# Editing an antibody Fv against a Flavobacterium DinB family protein

Target sequence: MHTLASQLIAEITAFERQFHEGHISGFEVKSGESIWSKKEILGHLIDSARYNLERFTEIQYAENPYTVRQYNQDKQVKANQYQQRESSELLLLWSALNRQIAFIMQCQTTETLALPLLLPDGTTSDLRFLMTDYIHHIQHHLIEIRK

Starting Fv, numbered sequentially along each chain: VH: QVQLQESGAELVRPGASVKLSCKASGYTYTDSAFNWVKQRPGQGLEWIGNIRLEHIRINYNQKFKDKATLTVDKSSNTAYIQLSSPTSEDSAVYYCTRNADGIQYWGQGTTLTVSA VL: DIQLTQSPALMSASPGEKVTMTCSASSSVLVIYWYQQKPRSSPKPWIYLTSNLASGVPARFSGSGSGTSYSLTISSMEAEDAATYYCQQHGVDGATFGGGTKLELK

Here is the predicted structure of the unmutated complex.
Amino acid sequence: MHTLASQLIAEITAFERQFHEGHISGFEVKSGESIWSKKEILGHLIDSARYNLERFTEIQYAENPYTVRQYNQDKQVKANQYQQRESSELLLLWSALNRQIAFIMQCQTTETLALPLLLPDGTTSDLRFLMTDYIHHIQHHLIEIRK
Amino acid sequence: QVQLQESGAELVRPGASVKLSCKASGYTYTDSAFNWVKQRPGQGLEWIGNIRLEHIRINYNQKFKDKATLTVDKSSNTAYIQLSSPTSEDSAVYYCTRNADGIQYWGQGTTLTVSA
Amino acid sequence: DIQLTQSPALMSASPGEKVTMTCSASSSVLVIYWYQQKPRSSPKPWIYLTSNLASGVPARFSGSGSGTSYSLTISSMEAEDAATYYCQQHGVDGATFGGGTKLELK
């Protein structure tokens, strides 16, 4: 689990550098009403961080099995108005949430990683899968932002 | 309402590769997997494998690892199963399934017949 | 891999009888799903997350169990309940079906 936390910190640090150095082209460009800009994709990653930070903490004291709540990605991005927010403040928020997530990941034991859960579709899983999947989700969307 | 539309029945000769499809509509949770299930006449259900759209994660039942290839077209929300070198043992109904809100939804099934 | 063993493989019941069938897992599972299948039809969701009835399932059906031992019960058999019932476990890395219990009207 320390490896996953280190991977997350590396992703944060690399993206902060790329953003600060101006290596993200067209970050605020919105090509259509129903198409997320790169800025809105970062906003979605903020939403994901908020929901997953709650999941990673609640499972540790919830009654078994913990049920992962689904959220509406499009409605969350729209309601949060990310396109209208200052980009540097979005980066700061995303970074802060994920640094806390990385710390929580470092705190896990073999026992807590095995805590059972139900995904929104009813599929059974555990905390190890949820944390691993979270990092893959970040990597997937960061590729989209870097294009 | 979740709906799964499978491709039509297929009649193939042994060894002629075949590809079946399953188009999903009405979903509210996009990261659930497509599953494929085989049922021979008068037999039980066998899970073949699954494929997730968001993370390109594919899992196979070991029995089918060298027989089936799962792919997905995310833009059309369509899953595919390709069966290599079909034999009479592959004659069966093939179902696709997806989960939404804890319920597993089933397609109508595609009958594959491999003739001698 | 988790194996599911359903018992009995075949049973019959008269109208009004209580019916109970079981699904045993080779190792502990979190929840079990149940499906009803009639001849020439696709399986239908029947019970999900161990004890919840799918839409349209009559209240005479119930599901219970935990760990390695699960059951489906019909409080009072009706002719339309004759079918094959399958249990399933479904994790992110794969799924397993039981062999089925065929329920016939006596």

All structures and outcomes here are computed predictions about the binding interface, not measurements.

## Light CDR3 and heavy CDR1

Q: Where does V to I at light position 92 land relative to the starting design, our first reference?

A: On par in predicted binding, so the reference stays. Light V92 rests against target T123, S125 and F129, and its backbone hydrogen-bonds to that of target T124. I92 keeps all of this except the S125 contact, while heavy R52 gains a salt bridge to target D121. Both side chains are branched and hydrophobic, which probably makes them interchangeable here.

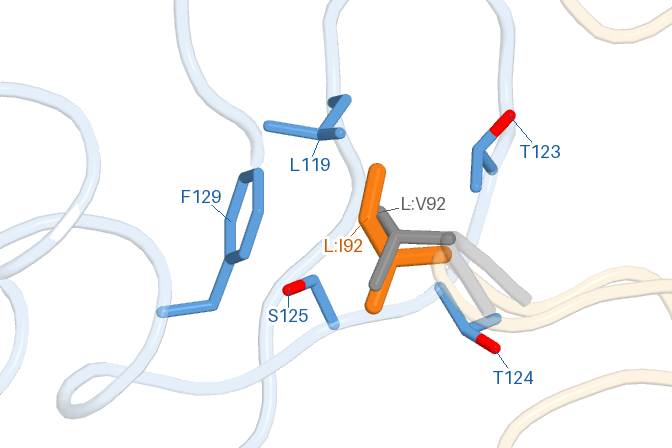
V to I at light position 92, with the old side chain gray, the new one orange, and target L119, T123, T124, S125 and F129 blue. The close-ups each come from a single predicted structure, whose polar contacts are dashed; only those that persist from model to model count as bonds in the text.

Q: Does A to Y at heavy position 33 make the Fv a weaker binder?

A: No, predicted binding is about the same, and the edit is not kept. Heavy A33 only grazes target D121, and the much larger Y33 does no more. A salt bridge appears between heavy R52 and target D133, without a clear benefit.

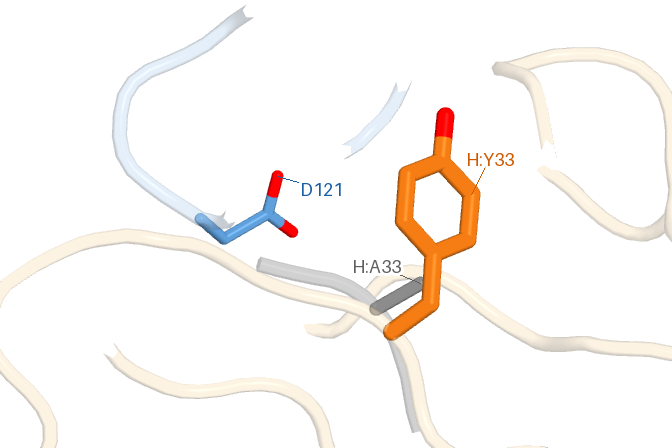
A to Y at heavy position 33, with target D121.

Q: Which bin fits Y to F at heavy position 29: stronger binder, weaker binder or no change?

A: No change is predicted, so Y29 stays. Heavy Y29 lies against target loop residues Q70 and P120, whereas F29, lacking the hydroxyl, makes no lasting contact. Those contacts therefore seem to contribute little.

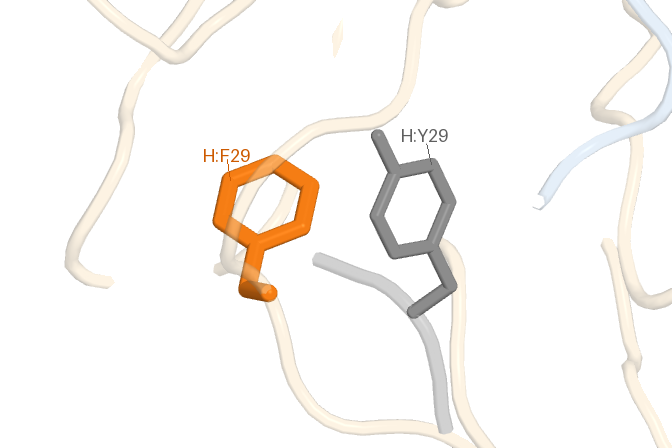
Y to F at heavy position 29, with the old binder overlaid on the new pose and no target residue near enough to draw.

## Around target P120 and D121

Q: Is D to L at heavy position 101 likely to hurt the interaction?

A: Yes, it is predicted to hurt, and the edit is dropped. Heavy D101, in CDR3, brushes target Q70, P120 and D121. With L101 the complex cannot be modelled with confidence, so there are no new contacts to compare. A hydrophobic side chain may be a poor match for this largely polar spot.

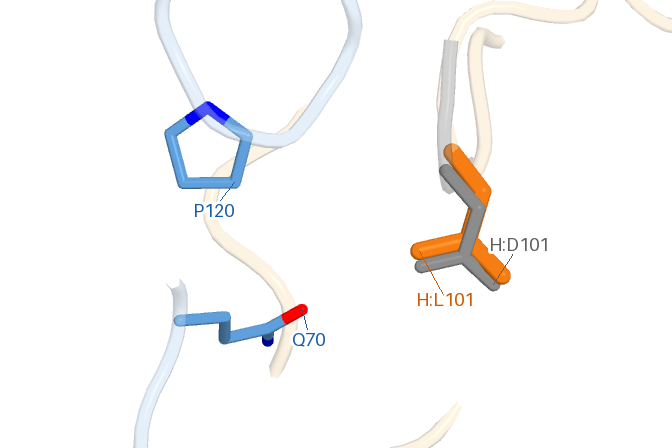
D to L at heavy position 101, with target Q70 and P120.

Q: How does D to N at heavy position 101 fare against the reference?

A: About equally in the prediction, so D101 remains. Heavy N101 still skims target P120 and D121, though no longer Q70. N keeps the size and polarity of D without its charge. Together with the L variant, this suggests that polarity or shape matters more here than charge.

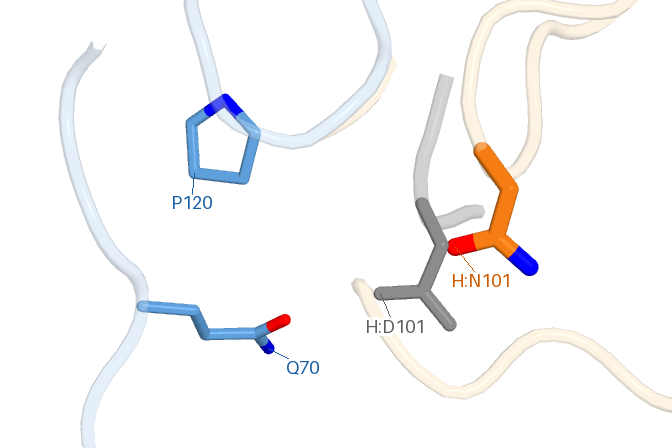
D to N at heavy position 101, with target Q70 and P120.

Q: Is binding preserved with I to V at heavy position 103?

A: Yes, predicted binding is essentially preserved, and the reference stands. Heavy I103, in CDR3, has no consistent contact with the target, and V103 only brushes target D121. Trimming one carbon from so peripheral a residue appears to matter little.

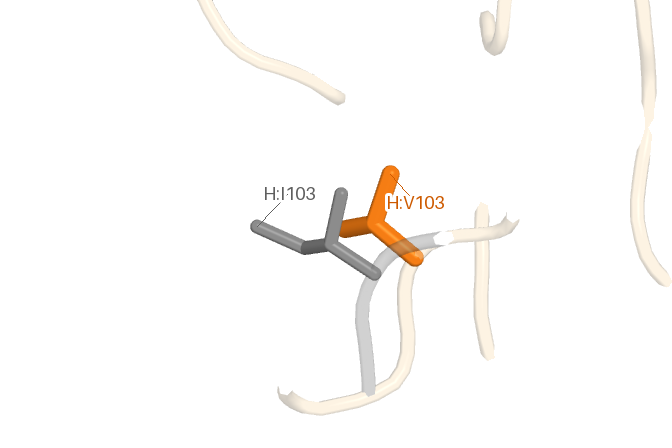
I to V at heavy position 103, with no target residue near enough to draw.

Q: Where does Y to V at heavy position 29 land relative to the reference?

A: Level with it in the prediction, so the edit is set aside. Heavy V29 meets target Q70 and P120 as Y29 does, and heavy R52 gains a salt bridge to target D121. With Y, F and V all faring alike, this CDR1 position seems to need neither a hydroxyl nor a ring.

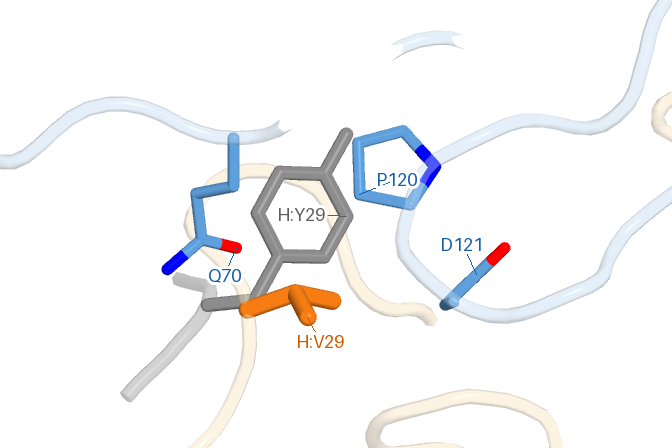
Y to V at heavy position 29, with target Q70, P120 and D121.

## Heavy CDR2 and the target's helical surface

Q: Does H to Y at heavy position 55 make the Fv a weaker binder?

A: No, it is predicted to make a stronger one, and this variant becomes the reference. Heavy H55 only skims target D133, H136 and H137. Y55 hydrogen-bonds to D133 and settles against H137 and H140. The longer aromatic side chain plausibly spans a gap, offering a hydroxyl to the carboxylate and a broad ring to the histidines.

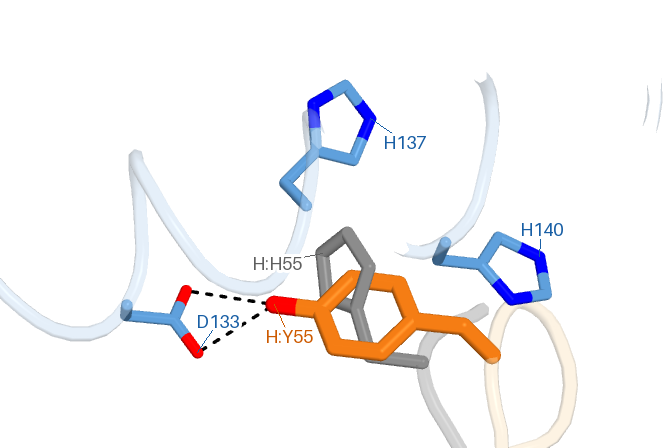
H to Y at heavy position 55, with target D133, H137 and H140 and the old binder overlaid on the new pose.

## The light chain around target L118

Q: Is L to F at light position 49 a case of stronger binding, weaker binding or no change?

A: No change, as computed, so L49 stays. This CDR2 residue leans on target L118, and F49 reaches G122 as well. Elsewhere, heavy E54 gains a hydrogen bond to target H44 and contact with H137, and heavy D101 forms a backbone hydrogen bond with target P120. More contacts do not necessarily make a better design.

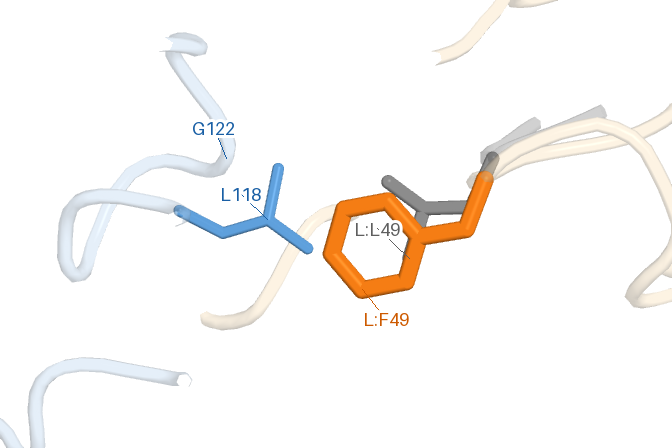
L to F at light position 49, with target L118 and G122.

Q: Is L to I at light position 30 likely to hurt the interaction?

A: No, it is expected to stay about the same, and L30 is retained. Light L30, in CDR1, nestles against target P65, P116, L118 and T124, and I30 keeps all but L118. This mostly hydrophobic patch seems to accept either branching pattern.

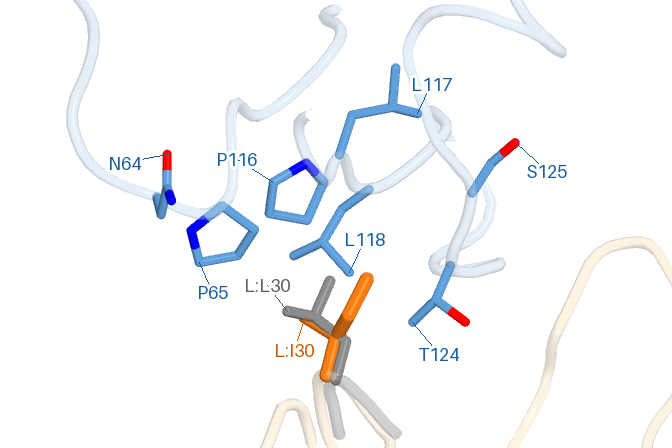
L to I at light position 30, with target residues including P65, P116, L118 and T124.

## Heavy CDR1 and the surface from target D121 to F129

Q: How does D to S at heavy position 31 fare against the reference?

A: It fares better in the prediction and joins heavy Y55 in the reference. Neither D31 nor S31 holds a stable contact with the target, but other contacts shift. Heavy Y55 now also presses against target D133, and light V92 trades target T123 for L119. Heavy R57 loses its salt bridge to D133, and light H90 loses a hydrogen bond to target T124. Removing a negative charge might ease repulsion from target D121, which neighbouring heavy S32 touches, but the contacts do not establish a cause.

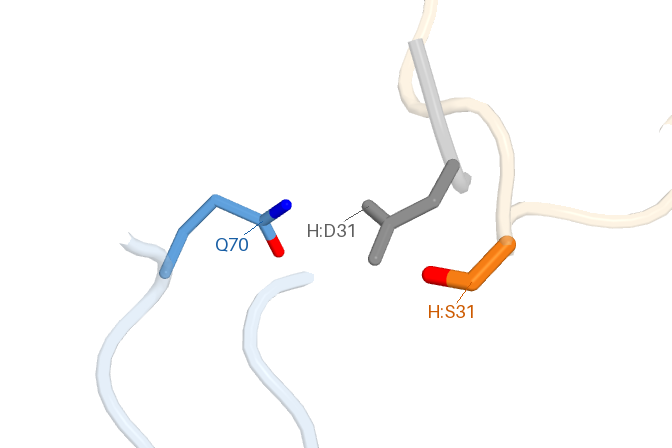
D to S at heavy position 31, with target Q70.

Q: Is binding preserved with G to T at light position 91?

A: Predicted binding is preserved and improved, so T91 is carried into the reference. Both G91 and T91 make only glancing contact with target T123 and T124, which does not explain the gain. T is less flexible than G and may steady light CDR3, where the flanking H90 and V92 hydrogen-bond to the backbone of target T124.

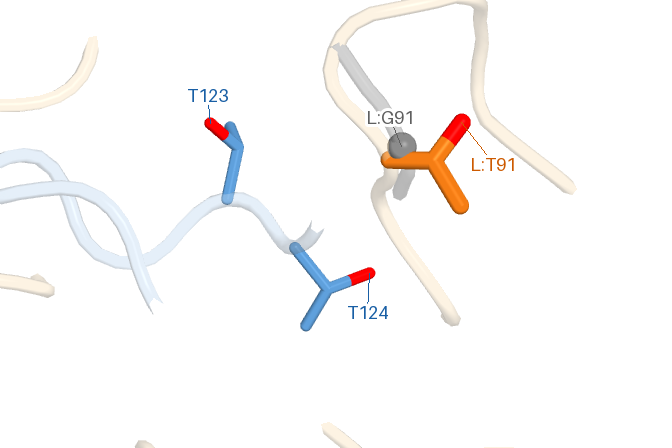
G to T at light position 91, with target T123 and T124.

Q: Where does R to G at heavy position 57 land relative to the reference?

A: Far below it in predicted binding, so R57 stays. Heavy R57, in CDR2, lies against target F129, and G57 has no side chain to do so. The backbone hydrogen bond between heavy G102 and target D121 also goes, as does the contact of light V92 with target L119, although light H90 regains its lost bond to target T124. The reference already lacks the R57 salt bridge, so the likelier causes are lost packing against the aromatic ring and a looser loop.

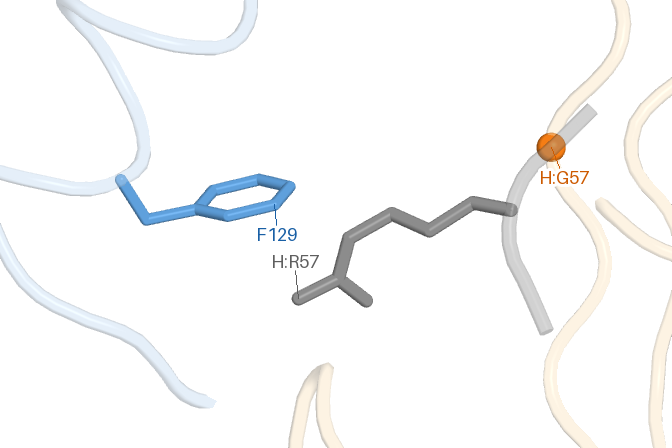
R to G at heavy position 57, with target F129.

Q: Does A to Y at heavy position 33 weaken binding when made on the current reference?

A: No, predicted binding is again about unchanged, and A33 stays. Heavy A33 now makes no persistent contact, while Y33 lightly touches target D121 and F129. Light H90 also recovers its lost hydrogen bond to target T124. In both backgrounds, the added ring seems to find little to grip.

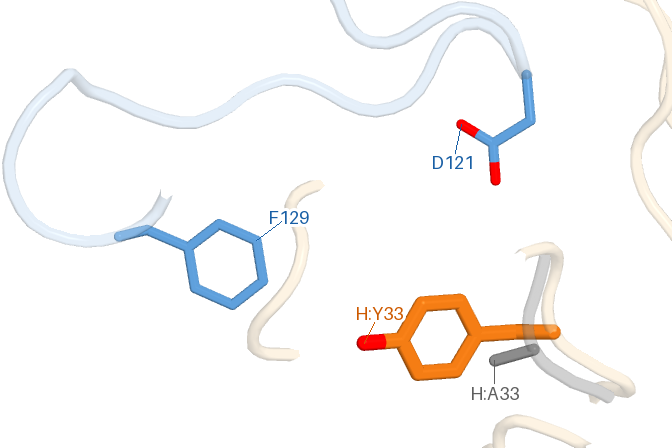
A to Y at heavy position 33, with target D121 and F129.

## The whole interface

The best design combines H to Y at heavy position 55, D to S at heavy position 31 and G to T at light position 91. It is predicted to bind far better than the starting Fv, with moderate confidence in the modelled interface.

Final sequence: VH: QVQLQESGAELVRPGASVKLSCKASGYTYTSSAFNWVKQRPGQGLEWIGNIRLEYIRINYNQKFKDKATLTVDKSSNTAYIQLSSPTSEDSAVYYCTRNADGIQYWGQGTTLTVSA VL: DIQLTQSPALMSASPGEKVTMTCSASSSVLVIYWYQQKPRSSPKPWIYLTSNLASGVPARFSGSGSGTSYSLTISSMEAEDAATYYCQQHTVDGATFGGGTKLELK

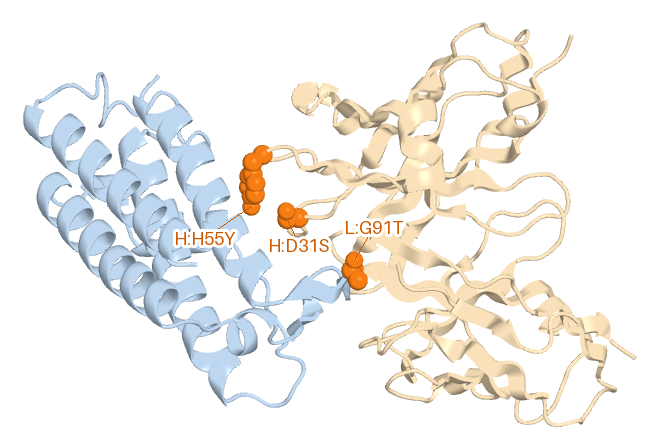
The final complex, with the target pale blue, the binder pale orange and the side chains that differ from the start as orange spheres.

On the target's helical surface, the predictions favor large side chains: Y at heavy 55, bonding to target D133 and lying against H136, H137 and H140, and a long residue such as R at heavy 57 to cover target F129. Heavy R52 adds a salt bridge to D133.

Along target D121 to T124, they favor designs that hydrogen-bond to the target's backbone, here through heavy N99 and G102 and light Y33, H90 and V92. Hydrophobic residues at light 30, 49 and 92 supply packing and tolerate conservative swaps. At the margins, the predictions prefer S to D at heavy 31 and T to G at light 91, while heavy 29, 33 and 103 are permissive. The choices to avoid are L at heavy 101, where the polar D and N both serve, and above all G at heavy 57.